Designing a nanobody against a Rhodobacterales antibiotic biosynthesis monooxygenase

The target is antibiotic biosynthesis monooxygenase from Rhodobacterales: MYSRIFTFCFQSLDAAKIGVGHLSTEIGGAIAQANIASLNILLHKEGKVTMVVRFDSLEDMNRFTQEQSRVLAGIQDVFKLREMTQNTAVSVYVFNREAATTIA

The starting nanobody, numbered sequentially rather than by an antibody scheme: QVQLQESGGGLVQPGSSLRLSCAASGFTFKYFPMHWVRQAPGKGPEWVSIIGGLGFFKNYATSVKGRFSISRDNPSKTLYLQMNSLRPEDSAVYYCARGKGYFFDNGDSLEGIGYRGQGTQVTVSS

Backbone model:
């Protein structure tokens, strides 16, 4: 299991809230096509957003990174982020409560 | 105040193409995903398509996938729907709508979508 961890440092909390909307739509809307195991977008109080994407394979992670590069560049360009970083990690322990059947 | 004005509809023959436009004002257009929704006489509204605020994510109802193409021009605050290979069952009033700019919106439902304009009539008749 692999995780890619993105950190987006926006200019303000208000900008971050709008940025979460872009991430949720542009990346979250493509979940089925991207073959990702999970997507978590975390909003912090001071305009920082953490996005954790989990993959079953390194191949899926590399494909996602390549296909979503334009979205990430678009976020940087629109919001003039103070910082944007990404790191790769191995997921060594994952606990999820059984998710309720989601009705959109 | 959010305002949306649709245009580009008309009466066409089956197999024809049309391009719909939606002029947006009263909000920061580039911050919001946008939708097309249609409603035929005597039927409930049917979701047609979504485009993300950055313009990269796009999705379509199964009934129009492969024939319709959504796009946007953020500088001019304009949303488009290119409709190709039109069929009689595409006849409807077409509305654009602002999506959820703050929450997840994958475009597979009408939940949380509000129409603001009068719509534009598309009639496909032999």
């Amino acid at each position: 299991m692999y995780s890619r961890i993105f950190t987006f440092c926006f200019q303000s909390l208000d900008a971050a809230k709008i940025g979460v909307g872009h991430l949720s739509t542009e990346i979250g809307g493509a979940i089925a096509q991207a073959n990702i195991a999970s997507l978590n977008i975390l909003l912090h109080k001071e305009g920082k957003v953490t996005m954790v994407v989990r993959f079953d394979s390194l191949e899926d992670m590399n494909r996602f990174t390549q296909e979503q590069s334009r979205v990430l560049a678009g976020i940087q360009d629109v919001f003039k982020l103070r910082e944007m970083t990404q790191n790769t990690a191995v997921s060594v322990y994952v606990f999820n409560r059984e998710a309720a059947t989601t009705i959109a | 105040q959010v305002q949306l004005q649709e245009s580009g509809g008309g009466l066409v023959q089956p197999g024809s193409s049309l391009r719909l436009s939606c002029a947006a004002s009263g909000f920061t257009f580039k911050y919001f995903p946008m939708h097309w929704v249609r409603q035929a006489p005597g039927k409930g509204p049917e979701w047609v398509s979504i485009i993300g605020g950055l313009g990269f994510f796009k999705n379509y109802a199964t009934s129009v996938k492969g024939r319709f193409s959504i796009s946007r021009d953020n500088p001019s605050k304009t949303l488009y729907l290119q409709m190709n290979s039109l069929r009689p069952e595409d006849s409807a009033v077409y509305y654009c709508a602002r999506g959820k700019g703050y929450f997840f919106d994958n475009g597979d439902s009408l939940e949380g979508i509000g129409y603001r304009g009068q719509g534009t009539q598309v009639t496909v008749s032999s």

Every structure and outcome here comes from a prediction model, and none has been measured.

Problem. What does G53→P/K100→R, in the binder's CDR2 and CDR3 loops, do to the starting design?

Solution. The pair is predicted to improve binding, and this variant becomes the template, the design on which further substitutions are made. G53 offers a backbone hydrogen bond to target E26, whereas the proline ring rests against target H22, T25 and E26. Position 100 has no lasting contact as either lysine or arginine. Added packing and a stiffer CDR2 are plausible causes, but neither substitution is tested alone.

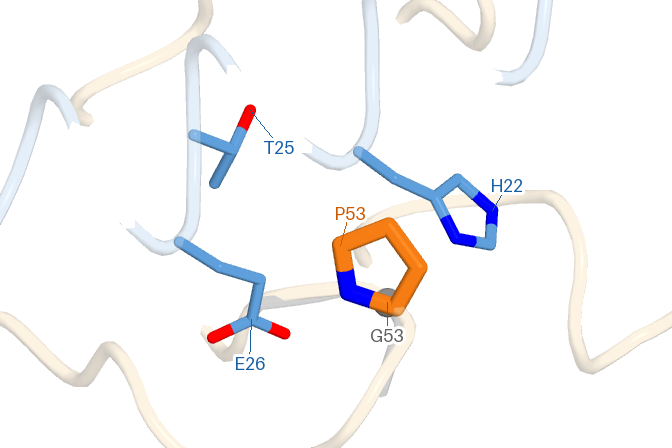
G53→P beside target H22, T25 and E26, with the old side chain gray, the new one orange and target residues blue. Throughout, dashed lines are the polar contacts of just the one model drawn; the description keeps to bonds found in a majority of the models.

Problem. How does P53→L in CDR2 compare with the template?

Solution. Predicted binding is far weaker, so P53 stays. Proline fits against target H22, T25 and E26, but the leucine variant cannot be placed reliably on the target. Leucine may be too long for this spot on the helix, and it also releases proline's restraint on the backbone.

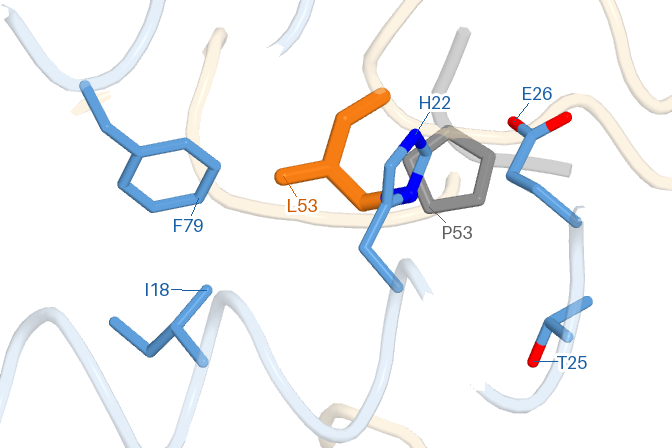
P53→L with target I18, H22, T25, E26 and F79.

Problem. What follows from adding a methyl group to CDR2 with G55→A?

Solution. Predicted binding is about the same, and the template keeps G55. Both residues hydrogen-bond to target E26 through the backbone, which may be why the methyl is tolerated. Binder F56 gains a contact with target E67, to no evident benefit.

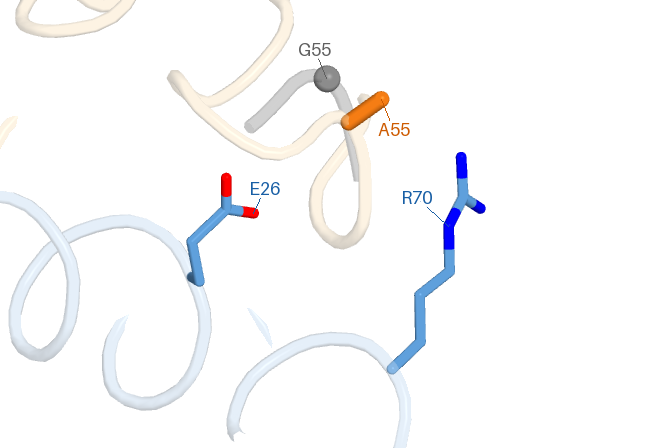
G55→A near target E26 and R70.

Problem. How does F57→L/G101→Y, spanning CDR2 and CDR3, fare?

Solution. It is far inferior by the score and is dropped. In the template, F57 lies against target T25, E26 and G29 and bonds to E26 through its backbone, while G101 only grazes target K17, I18 and G21. The variant has no dependable bound arrangement. Losing a flat ring at 57, adding one at 101, or both could be responsible.

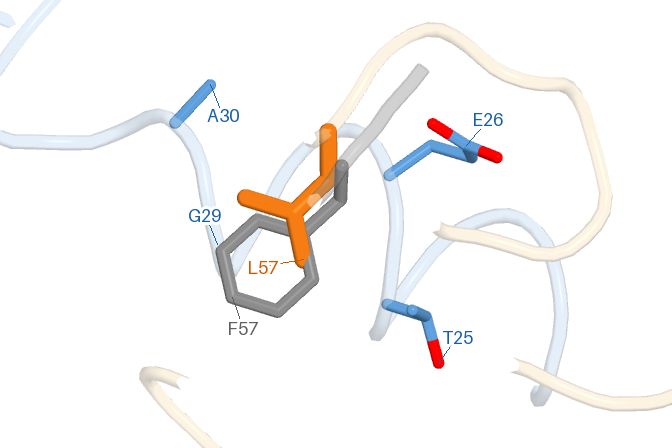
F57→L with target T25, E26, G29 and A30.

Problem. What is the effect of a larger aromatic ring in CDR1, Y31→W?

Solution. It is predicted to impair binding severely, and Y31 stays. Tyrosine touches the hydrophobic side chains of target I18 and V78, on two different helices. With tryptophan the complex becomes uncertain, perhaps because the broader ring fits this patch poorly.

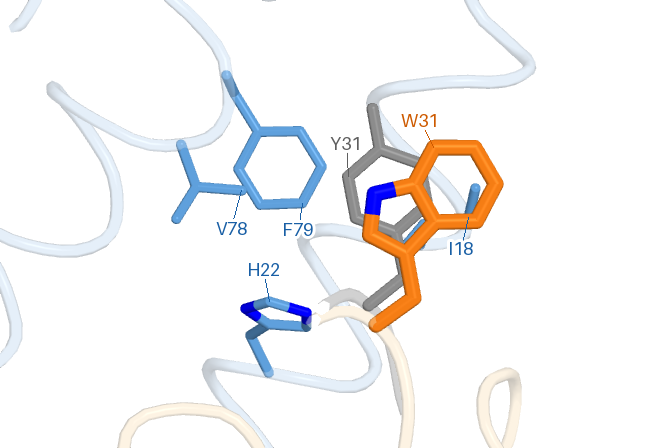
Y31→W beside target I18, H22, V78 and F79.

Problem. What about a flexible, charged residue at the same position, Y31→K?

Solution. Predicted binding is much weaker, and the template is unchanged. The model finds no convincing placement for the variant. Lysine has no ring to lay against target I18 and V78, and its charge probably suits those nonpolar neighbours badly.

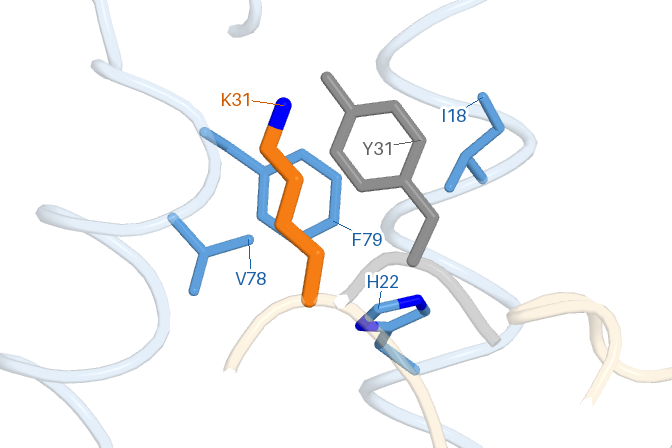
Y31→K beside target I18, H22, V78 and F79.

Problem. What happens with G101→K in CDR3?

Solution. Predicted binding is stronger, and K101 enters the template. Glycine merely skims target K17, I18 and G21, whereas lysine settles against I18, and binder Y102 now reaches I18 too. Lysine carries its charge at the end of a hydrocarbon stem, and that stem may supply the useful packing.

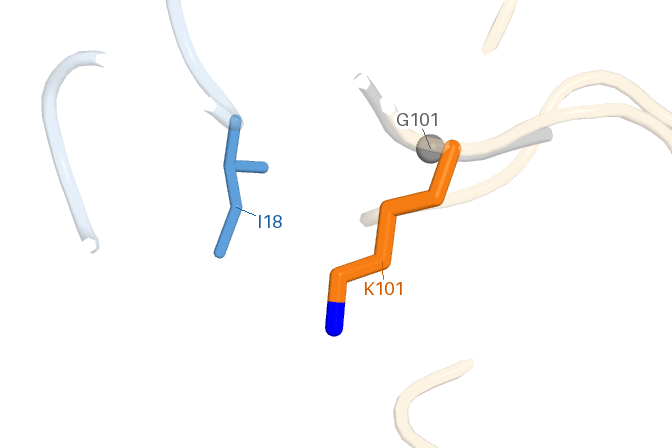
G101→K next to target I18.

Problem. How does removing a CDR3 ring with F103→G affect the design?

Solution. The variant is about level by the score, and the template retains F103. Phenylalanine and glycine alike have only marginal contact with target G21, S24 and T25, so this ring seems to contribute little to the interface.

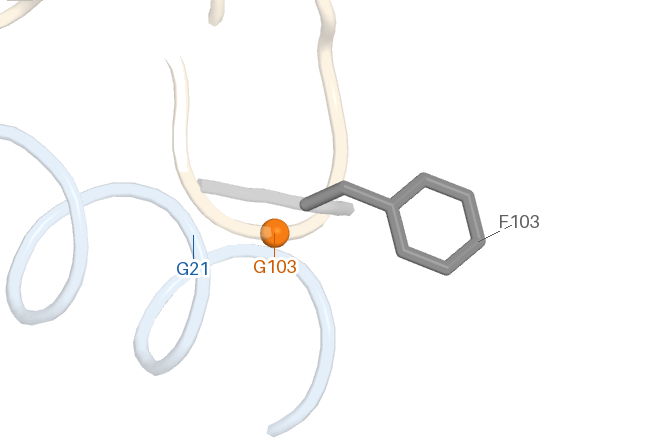
F103→G near target G21.

Problem. How does an aliphatic residue in CDR1, Y31→L, perform?

Solution. It is predicted to impair binding greatly and is set aside. Tyrosine in this template contacts target I18. Leucine keeps that contact and adds target F79 and a backbone hydrogen bond to target H22, but binder D105 loses its backbone bond to target T25. The local gains may come with a shift in how the whole nanobody sits.

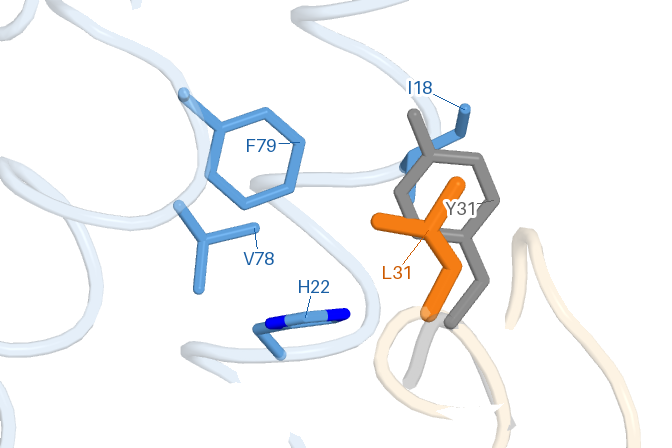
Y31→L among target I18, H22, V78 and F79.

Problem. What results from L54→Q/Y102→S, in CDR2 and CDR3?

Solution. Predicted binding is far weaker, and neither substitution is kept. L54 nestles between two target helices, touching H22, E26, V71, G74 and I75, with a backbone bond to E26. Y102 leans on target K17 and I18. The variant yields no trustworthy complex. Both changes remove nonpolar surface, a likely cost, although their shares cannot be separated.

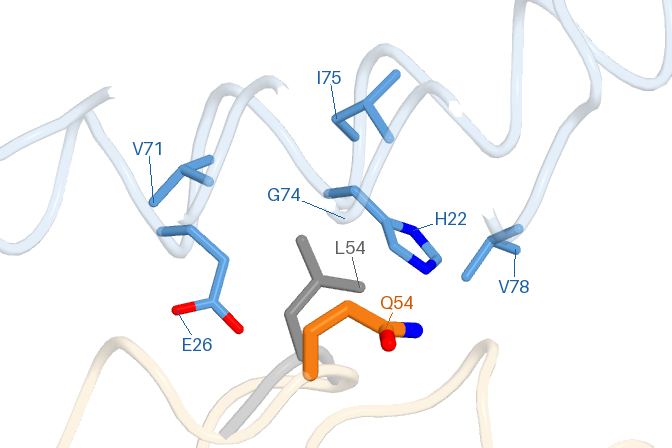
L54→Q, laid onto the template's pose, with target H22, E26, V71, G74, I75 and V78.

Problem. What does Y31→W do now that the template carries K101?

Solution. It is again far inferior by the score, so tyrosine remains. This time tryptophan can be placed, keeping the contact with target I18 and adding target H22, but the backbone bond from binder D105 to target T25 disappears. As with leucine, a different shape in CDR1 seems to unsettle CDR3.

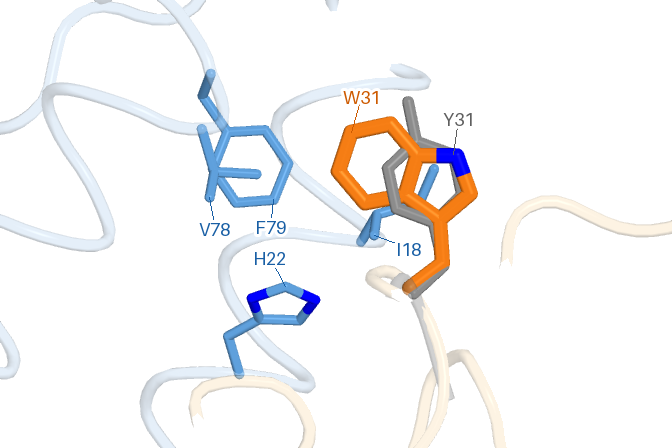
Y31→W with target I18, H22, V78 and F79.

Problem. How does Y31→L/D105→N, in CDR1 and CDR3, compare?

Solution. The pair is predicted to impair binding heavily and is discarded. The template has Y31 against target I18 and the D105 backbone bonded to target T25, while the variant's position is unresolved. Y31→L is already costly alone. Neutralizing D105 does not rescue it, and the separate effect of that change is unknown.

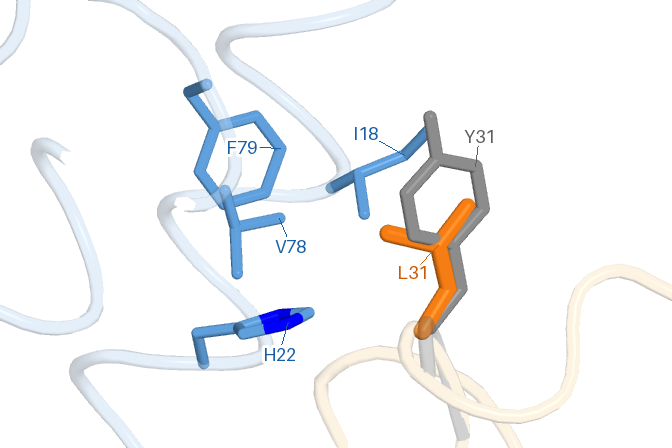
Y31→L, laid onto the template's pose, with target I18, H22, V78 and F79.

Problem. How does removing a CDR3 ring with F104→G affect the design?

Solution. The variant is superior by the score and becomes the template. Phenylalanine presses on target S24, T25 and G28, whereas glycine hardly reaches target G21, S24 and T25. Less contact does not explain the gain. Possibly a smaller, more flexible residue lets the rest of the loop sit more comfortably.

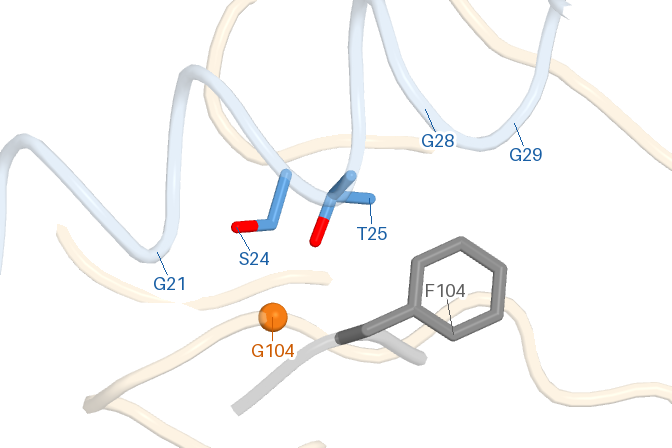
F104→G along target G21, S24, T25, G28 and G29.

Problem. What comes of Y102→R in CDR3?

Solution. Predicted binding is weaker, and Y102 is retained. Tyrosine now hydrogen-bonds to target D14 as well as lying against target K17 and I18. Arginine keeps only the K17 contact and brings its positive charge close to that lysine. Repulsion and the lost interactions probably both contribute.

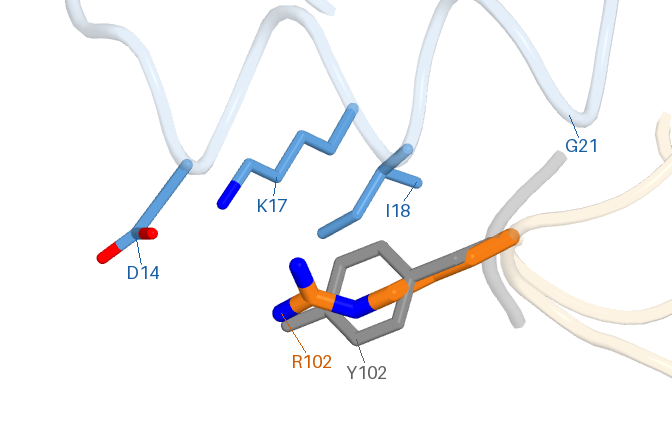
Y102→R with target D14, K17, I18 and G21.

Problem. What does a second proline in CDR2, G52→P, do?

Solution. It is predicted to impair binding sharply, so G52 stays. Glycine makes only slight contact with target T25 and E26, yet the proline variant has no reliable binding position. Lost contacts can hardly account for this. The loop may need glycine's small size or backbone freedom to hold its shape.

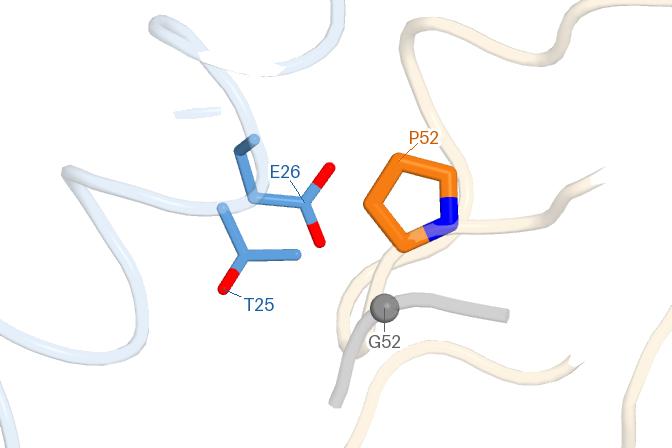
G52→P near target T25 and E26.

Problem. How does Y31→L fare on the template carrying G104?

Solution. Predicted binding is once more far weaker, and the template stands. Tyrosine contacts target I18 and V78, while leucine contacts I18 and H22, and binder K30 loses its backbone hydrogen bond to target H22. This again suggests that tyrosine helps position other binder residues.

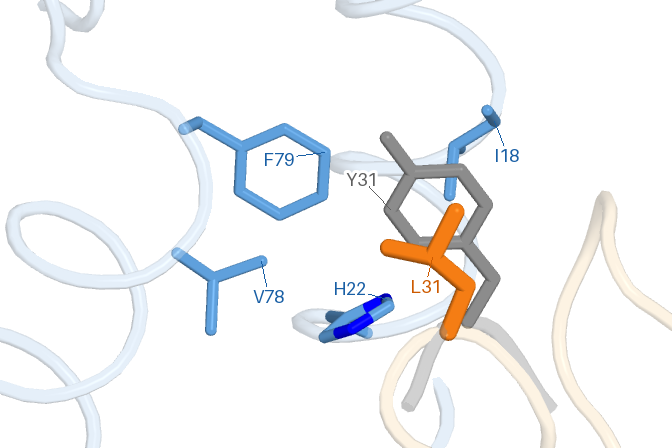
Y31→L beside target I18, H22, V78 and F79.

Problem. What is the result of G52→Q/G104→A, replacing glycines in CDR2 and CDR3?

Solution. The variant is far inferior by the score and is not carried forward. G52 only brushes target T25 and E26, as G104 does target G21, S24 and T25, and the new residues cannot be located with confidence. Crowding or backbone strain at 52 would fit the proline result too, but alanine at 104 may share the blame.

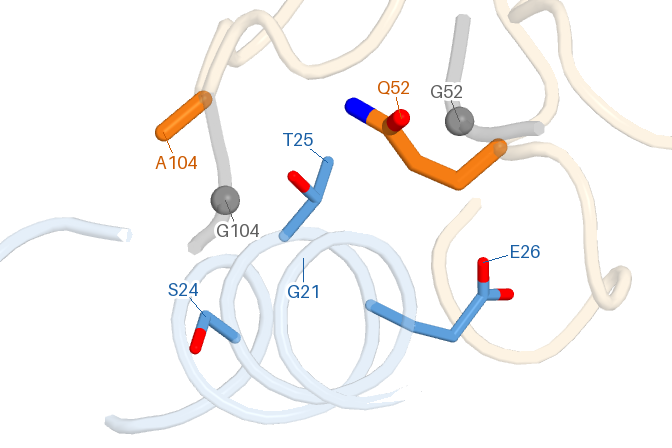
G52→Q/G104→A with target G21, S24, T25 and E26.

Problem. How does K101→Y in CDR3 compare with the template?

Solution. Predicted binding is much weaker, so K101 remains. Either residue touches target I18, but with tyrosine at 101, the neighbouring binder Y102 loses its own I18 contact. A bulky ring may compete for a surface that slender lysine can share.

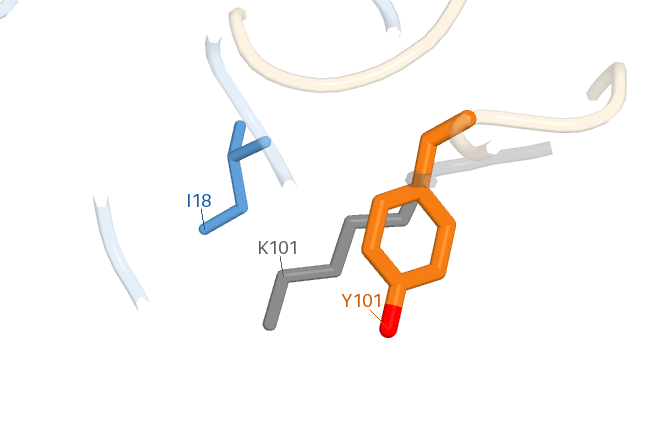
K101→Y next to target I18.

Problem. What happens with N106→H in CDR3?

Solution. It is predicted to improve binding, and H106 joins the template. Asparagine scarcely meets target S24, T25, G28 and G29. Histidine hydrogen-bonds to the target backbone at S24, T25 and G29 and lies against T25, G28 and G29. The two target glycines leave the helix backbone exposed, which probably suits a flat, polar ring.

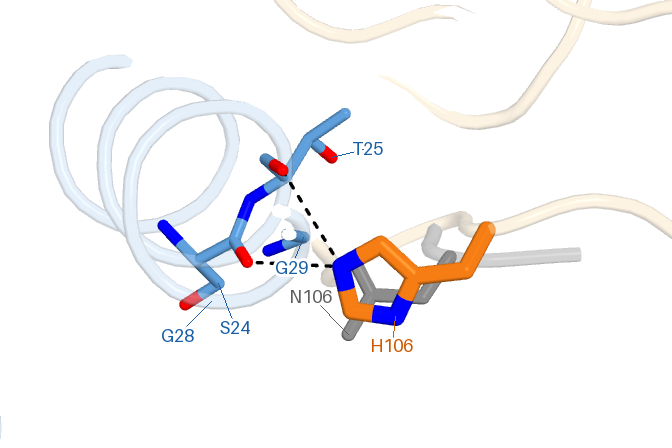
N106→H with target S24, T25, G28 and G29.

The best design carries G53→P/K100→R/G101→K/F104→G/N106→H. Its predicted binding is far stronger than that of the starting nanobody, and its interface is modelled with confidence.

Its sequence: QVQLQESGGGLVQPGSSLRLSCAASGFTFKYFPMHWVRQAPGKGPEWVSIIGPLGFFKNYATSVKGRFSISRDNPSKTLYLQMNSLRPEDSAVYYCARGRKYFGDHGDSLEGIGYRGQGTQVTVSS

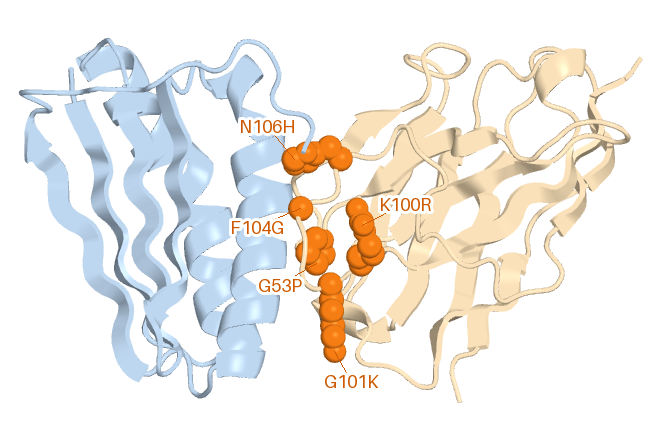
The whole final complex, with the target pale blue, the binder pale orange and side chains that differ from the start as orange spheres.

Against this target, the predictions favor a binder that covers the helical stretch from D14 to G29 and reaches the neighbouring helix from R70 to V78. In CDR2, the backbone of binder residues 54 to 57 hydrogen-bonds to target E26. Around those bonds sit a compact proline at 53, a hydrophobic leucine between the helices at 54, and aromatic rings at 56 and 57. Support for L54 and F57 comes from contacts and paired substitutions, and for F56 from contacts alone.

In CDR1, the predictions favor tyrosine at 31, against target I18 and V78, alongside the backbone bond from binder K30 to target H22. In CDR3, they favor a slender lysine at 101 sharing target I18 with Y102, which also bonds to target D14. Glycine is preferred to phenylalanine at 104, the D105 backbone holds target T25, and histidine at 106 meets the exposed target backbone. Binder position 55 tolerates alanine, 103 tolerates glycine, and R100 has no demonstrated role of its own.

The changes to avoid, by these predictions, are tryptophan, leucine or lysine at 31, leucine at 53, tyrosine at 101, a positive charge at 102 beside target K17, and proline, or perhaps any replacement for glycine, at 52. Side chains that leave the binder's other contacts intact appear to suit this target better than those that simply add bulk.